# Designing a nanobody against a DUF1884 domain-containing protein from Thermococcaceae

Target sequence: MSNKNNVSLHIIDLLTSTISELKEEGFEPDLILVGPEFKKYLSEEMIGMLKMKVYYIEELGSDAIIADSKYLGQLKKASKRISIEPLLKELEWEKVLKELPEIKEELE

Starting nanobody, numbered sequentially like the target: QVQLQESGGGLVQAGGSLRLSCAASGRTSGILRMGWFRQAPGKEREFVAAIYWFSGSTNYADSVKGRFTISRDNAKNTVYLQMNSLKPEDTAVYYCAARKVSSGSYYFDYWGQGTQVTVSS

Backbone model:
């Protein structure tokens, strides 16, 4: 199951789902701002398939921001910030899932 | 906001099979992952299986590996749990869960109401 490319496999799910959500909200995302840790898991092929302008921003670290450049004055609405941290911490993510009774009580 | 509706639960003899379905509706764009959890009487809710929506990559609890299969149909916004070689200890309420990318959280954000599976000996 898991191997050293597990994060790279799932990063396309993360990107694709984020773009889909922005499109559902009425945006046409066309740029991505990428932190250096996030960049480690992006191939040139993936970037080319997204057909987006790519900017590398040191301060983003493990994060990326997908945005619609037509609305840069309204970035809070027209962009989404995402992180690779959940994918990197797969074991810790499983620990969070074990705490579901606590979450269930809060939701009800 | 996503609504999840489970179906396919029921009573089955040990060794038998059931297929659970979970249909997602509402604002379903941005679903990253869907999964199944279960809760037996007197026990904590536990993870059963999950699938990444676009890649189809799956994860299973050790207790169900080889017997249960999770799958999805993206066109129908539906996830399935095929449960084979059922045992009395599989008796539980089965919950469908979904995580959207927008939350930024590590948790499954959306939950169904659950469907009862009872395996008789």
């Amino acid at each position: 199951m898991s191997n050293k490319n597990n994060v790279s496999l799932h990063i396309i799910d993360l990107l694709t789902s984020t773009i889909s959500e922005l499109k559902e909200e009425g945006f046409e995302p066309d740029l991505i701002l990428v932190g250096p840790e996030f960049k480690k898991y992006l191939s040139e092929e993936m970037i080319g398939m997204l057909k987006m302008k790519v900017y590398y921003i040191e301060e983003l670290g493990s994060d990326a921001i997908i945005a619609d450049s037509k609305y840069l004055g309204q970035l809070k609405k027209a962009s989404k910030r995402i992180s690779i941290e959940p994918l990197l911490k797969e074991l810790e993510w499983e620990k969070v899932l074990k705490e579901l009774p606590e979450i269930k009580e809060e939701l009800e | 906001q996503v609504q999840l509706q489970e179906s396919g639960g029921g009573l089955v003899q040990a060794g038998g099979s059931l297929r659970l379905s979970c249909a997602a509706s509402g604002r379903t764009s941005g679903i990253l992952r869907m999964g199944w959890f279960r809760q037996a009487p007197g026990k904590e809710r536990e993870f059963v299986a999950a699938i990444y929506w676009f890649s189809g990559s799956t994860n299973y609890a050790d207790s169900v590996k080889g017997r249960f299969t999770i799958s999805r149909d993206n066109a129908k916004n539906t996830v399935y749990l095929q449960m084979n070689s059922l045992k009395p200890e599989d008796t539980a309420v089965y919950y469908c869960a979904a995580r959207k990318v927008s939350s930024g959280s590590y948790y499954f954000d959306y939950w169904g109401q659950g469907t009862q599976v009872t395996v008789s000996s």

All structures and binding outcomes here are computed predictions, untested by experiment.

## CDR1 and CDR2 along the target helix

The first variant combined T28V, R33K, Y52I and S57G and was predicted to bind worse than the starting design. Of the replaced binder residues, only Y52 had made substantial contact, resting against target H10 and D13. Losing its ring may have mattered, but the variant had no reliable pose to examine.

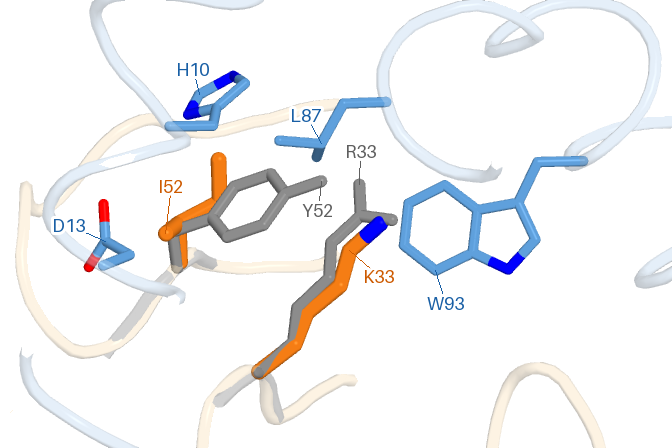
Y52I and R33K, overlaid on the earlier pose near target H10, D13 and L87, with old side chains gray, new ones orange and target residues blue. Only one of the repeated predictions is pictured each time, with dashes for its possible hydrogen bonds; only those that persist from model to model count as bonds in the text.

L32Y with S55Y was also predicted to bind worse. Binder L32 had leaned on target D13, while S55 touched L9 and hydrogen-bonded to D13. Tyrosines might have crowded this spot, although their placement was uncertain.

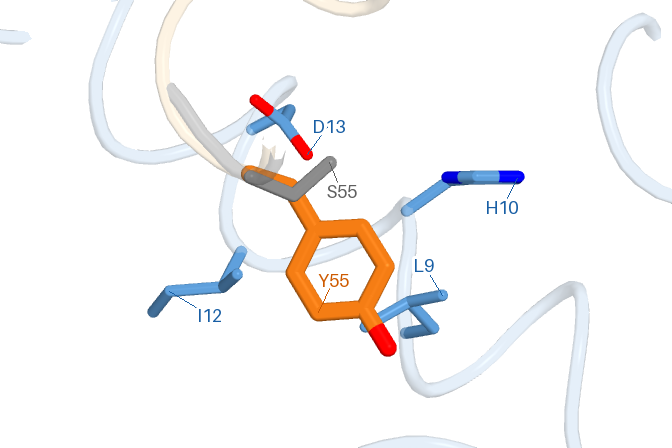
S55Y, overlaid on the earlier pose beside target L9, H10, I12 and D13.

S29G was predicted to bind better and became the best design so far. The serine in CDR1 had touched and hydrogen-bonded to target E24. Glycine bonded to E24 through its backbone, as did neighboring T28, suggesting that removing the side chain let the loop settle against the carboxylate. Elsewhere, binder Y106 gained contact with target E90, and binder K100 lost its salt bridge to E21.

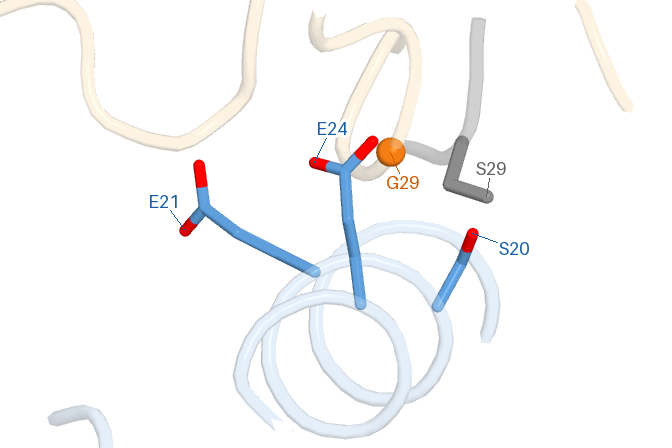
S29G with target S20, E21 and E24.

With G29A, G30I, S55I and Y107V, the variant was predicted to bind far worse and found no dependable pose. It replaced flexible CDR1 glycines, removed the S55 hydroxyl near target D13 and shrank a CDR3 residue that had met target K104. Any of these could have contributed.

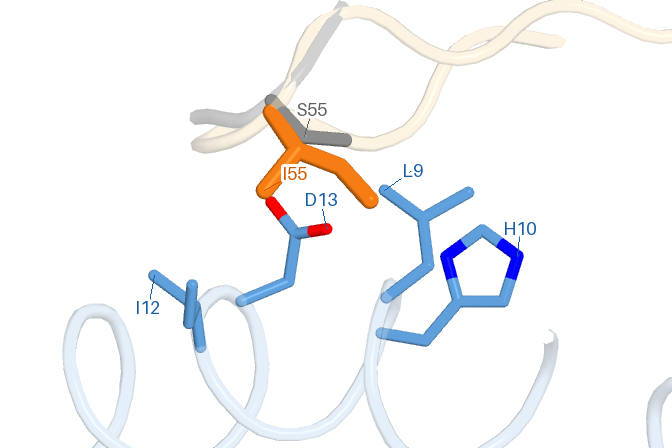
S55I, overlaid on the earlier pose near target L9, H10, I12 and D13.

## Around target D13 and E90

L32N with Y106F was likewise predicted to bind far worse. Binder L32 had lain against target D13, and Y106 against P86, K89, E90 and W93. One mutation made a nonpolar contact polar and the other removed a hydroxyl near charged residues, but no convincing complex emerged to separate their effects.

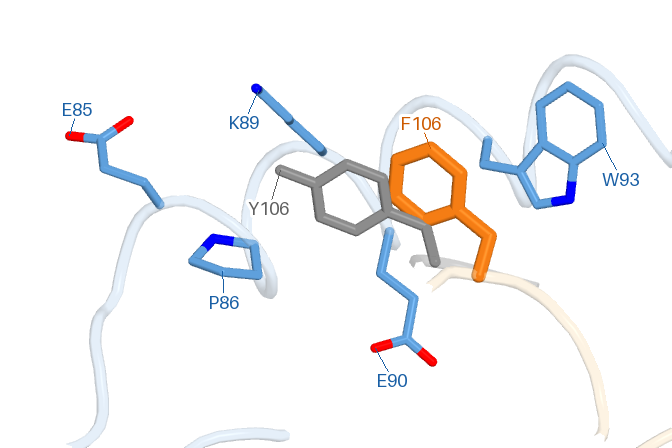
Y106F with target P86, K89, E90 and W93.

S55R alone was predicted to bind worse. The serine had hydrogen-bonded to target D13, including through its backbone. Arginine formed a salt bridge with D13 and bonded to the backbone of L9, but the nanobody shifted. Binder F54 lost its backbone bond to D13, and framework F47 left target K98. Pairing the charges apparently did not make up for disturbing the loop's fit.

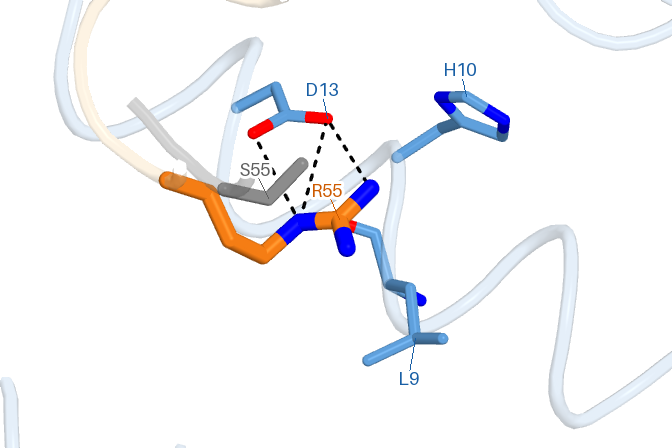
S55R with target L9, H10 and D13.

The variant carrying F54Y, V101L, S102V and F108Y was predicted to bind far worse. Binder F54 had covered target T16, S17 and S20, V101 had touched S17, and S102 had hydrogen-bonded to E21. Valine cannot supply serine's side-chain bond, though without a trustworthy pose the cause remained open.

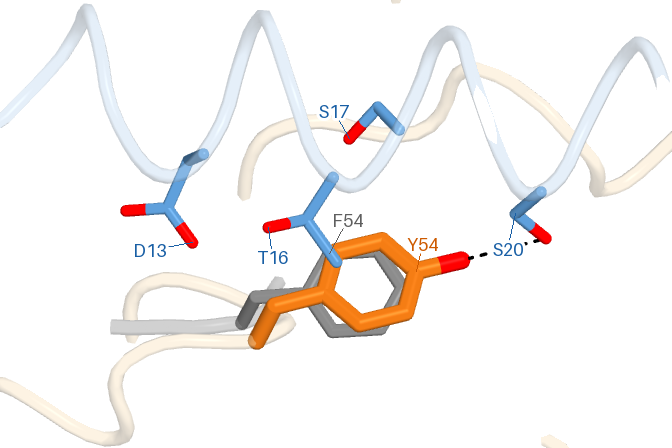
F54Y with target D13, T16, S17 and S20.

G30Y together with Y52H was predicted to bind far worse, with no settled pose. Binder G30 had only grazed the target helix, whereas Y52 lay against H10 and D13 and by now hydrogen-bonded to E90. The shorter histidine may not have spanned that gap, or the new tyrosine may have obstructed CDR1.

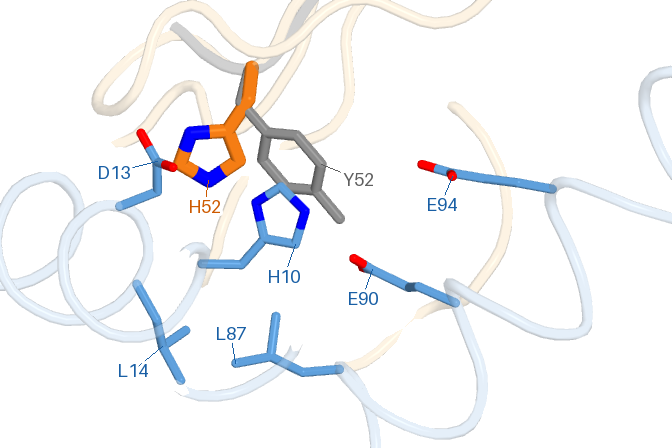
Y52H, overlaid on the earlier pose among target H10, D13, L87 and E90.

Combining L32F, Y52L, F54T and S102T gave a variant predicted to bind far worse. It removed the CDR2 rings that had covered target H10, D13, T16 and S17. Lost surface contact was a plausible cause, but the new side chains could not be placed with confidence.

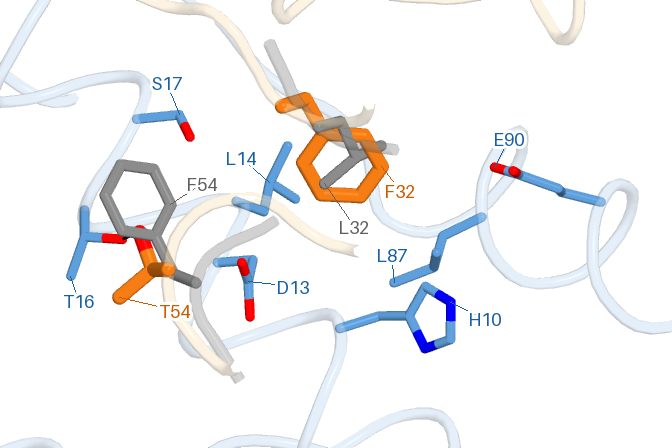
F54T and L32F with target H10, D13, T16 and S17.

R27N, Y52D, N59P and Y107V together were also predicted to bind far worse. Binder R27 had formed a salt bridge with target E24, which asparagine cannot do. Aspartate at binder position 52 would bring negative charge toward target D13 and E90. Both explanations were tentative, since no clear binding mode appeared.

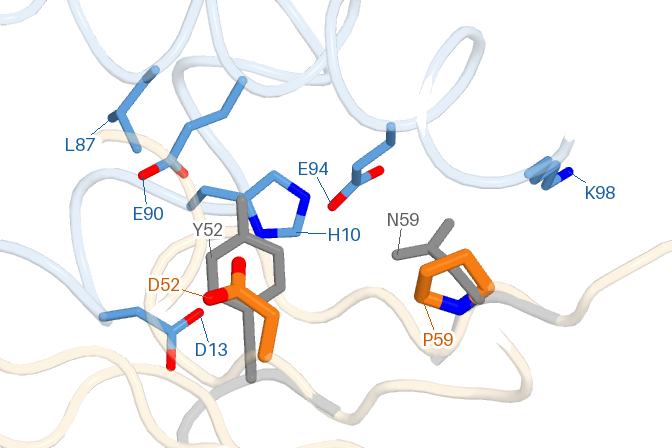
Y52D and N59P, overlaid on the earlier pose with target H10, D13, E90 and K98.

The variant with L32F, F54Y, V101L and F108L was predicted to bind about as well as the best design so far and was not kept. In a shifted pose, binder F32 still touched target D13, Y54 kept the backbone bond to it, and L101 moved from S17 to L14 and I82. Binder R27 gained a salt bridge to E25, while I31 and S102 lost their bonds to S17 and E21. L32F, F54Y and V101L, each seen in a poorer variant, were thus tolerable in this combination.

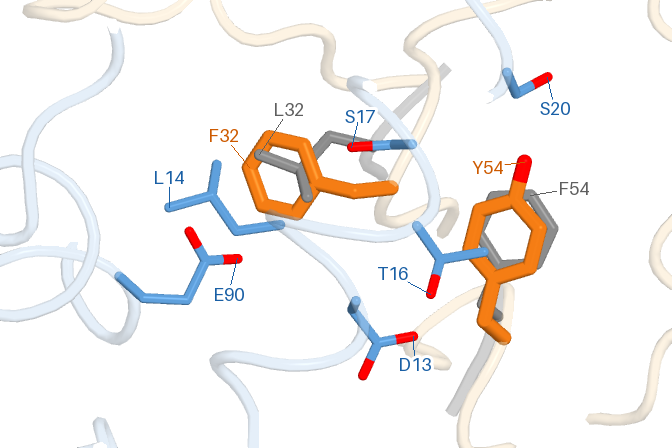
F54Y and L32F with target D13, L14, T16 and S17.

Y52N on its own was predicted to bind far worse and yielded no credible pose. Asparagine can form hydrogen bonds, but it lacks the reach and broad face with which tyrosine had joined target H10 and D13 to E90. This isolated mutation suggested that binder position 52 needed a large ring.

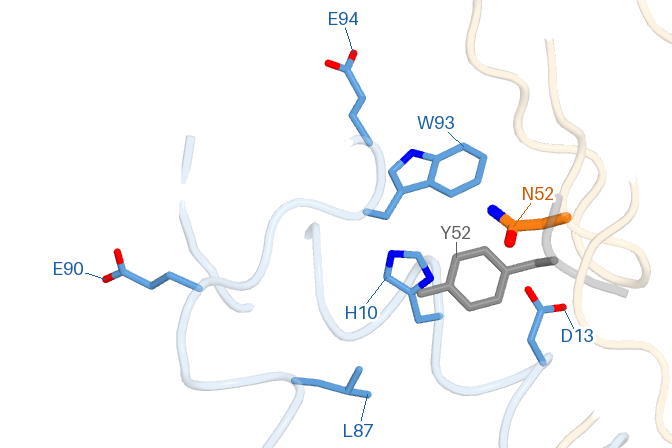
Y52N with target H10, D13, L87 and E90.

The combination Y52W, S55T, R99Q and Y106W was predicted to bind better and became the best design so far. As the pose shifted, binder W52 gave up tyrosine's bond to target E90 but kept H10 and D13 and reached L87. W106 traded K89 and W93 for L87, stayed on P86 and hydrogen-bonded to E90. T55 preserved the bonding to D13 and added contact with L9 and I12. Q99 lost arginine's salt bridge to E90, while binder K100 regained its bridge to E21. Better coverage of nonpolar surface may explain the gain, though no single mutation could be credited.

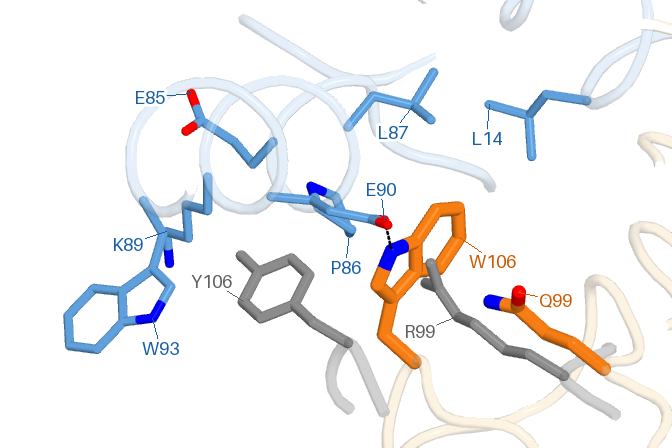
Y106W and R99Q with target P86, L87, K89, E90 and W93.

## The helix face from H10 to E24

Restoring starting residues with G29S and W52Y produced a variant predicted to bind far worse. Binder S29 touched target S20 and E24 and bonded to E24, but T28 lost its backbone bond there. Y52 kept H10 and D13 without reaching L87. The pose moved, and binder R33 lost a salt bridge to E90. This supported glycine and tryptophan as a pair without separating their contributions.

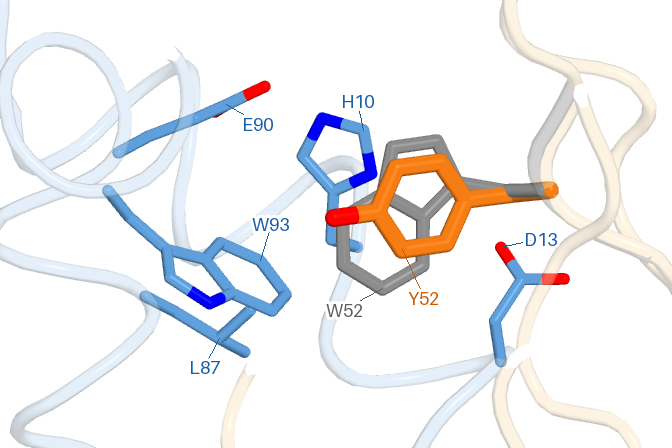
W52Y near target H10, D13, L87 and E90, with the old binder overlaid on the new pose.

F54H with S57T was predicted to bind better and was carried forward. Binder H54 retained phenylalanine's backbone bond to target D13 and its contact with T16 and S17, and added a hydrogen bond to S17. T57 rested on H10, which serine had only brushed. A polar ring seemed to suit this hydroxyl-bearing patch, although either mutation could have driven the gain. It came despite binder R27 losing its salt bridge to E24.

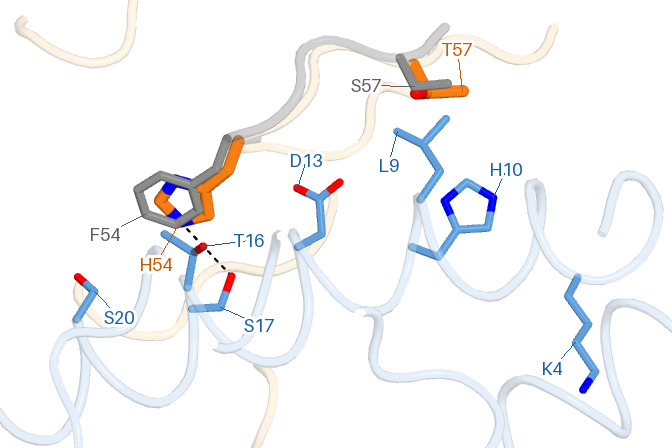
F54H and S57T with target H10, D13, T16 and S17.

The variant with R27H, G29L, H54L and S102H was predicted to bind far worse and had no well-defined pose. Leucine could not reproduce the H54 side-chain bond to target S17. Larger residues at binder positions 29 and 102 might also have disrupted the bonds to target E24 and E21.

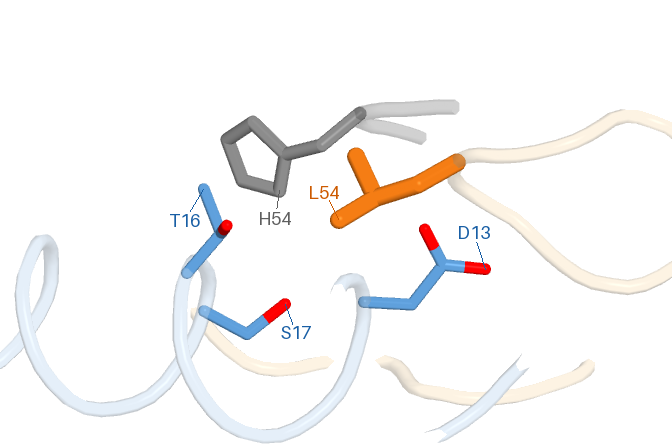
H54L with target D13, T16 and S17.

G29T alone was predicted to bind worse. Threonine touched target S20, E21 and E24 and hydrogen-bonded to E24, and binder R27 recovered its salt bridge. Yet the backbone bond from T28 to E24 was absent, just as with serine at position 29. Close backbone approach appeared to matter more than added side-chain contacts.

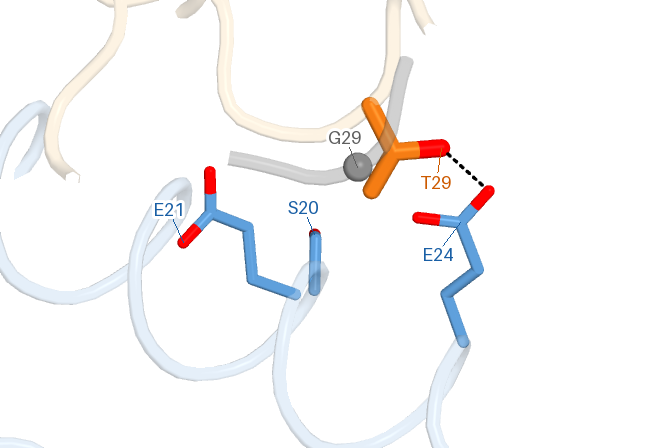
G29T with target S20, E21 and E24.

## What the target asks of a binder

The best design overall carried S29G, Y52W, F54H, S55T, S57T, R99Q and Y106W. It had a confidently modelled interface and was predicted to bind far better than the start.

Final sequence: QVQLQESGGGLVQAGGSLRLSCAASGRTGGILRMGWFRQAPGKEREFVAAIWWHTGTTNYADSVKGRFTISRDNAKNTVYLQMNSLKPEDTAVYYCAAQKVSSGSWYFDYWGQGTQVTVSS

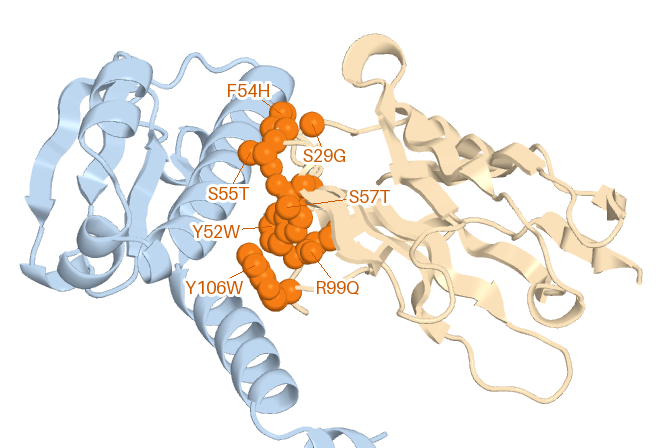
The final complex, with the target pale blue, the binder pale orange and side chains that differ from the start as orange spheres.

The predictions favored a close fit to the target helix running through H10, D13, S17, E21 and E24. Target D13 anchored the backbone of binder residues 53 to 55, with a small hydroxyl-bearing residue preferred at 55. Target E24 accepted backbone bonds from CDR1, best served by glycine at 29. A large aromatic residue at binder position 52 covered H10 and D13, with tryptophan also reaching L87.

As parts of combinations, the predictions also favored histidine at 54 against target T16 and S17, threonine at 57 against H10, and tryptophan at 106 against L14, P86, L87 and E90. Binder K100 and S102 complemented target E21, and R33 paired with E90.

They argued against smaller residues at binder position 52, bulky ones at 55 and side chains at 29. An extra salt bridge did not improve predicted binding when it came at the cost of backbone hydrogen bonds.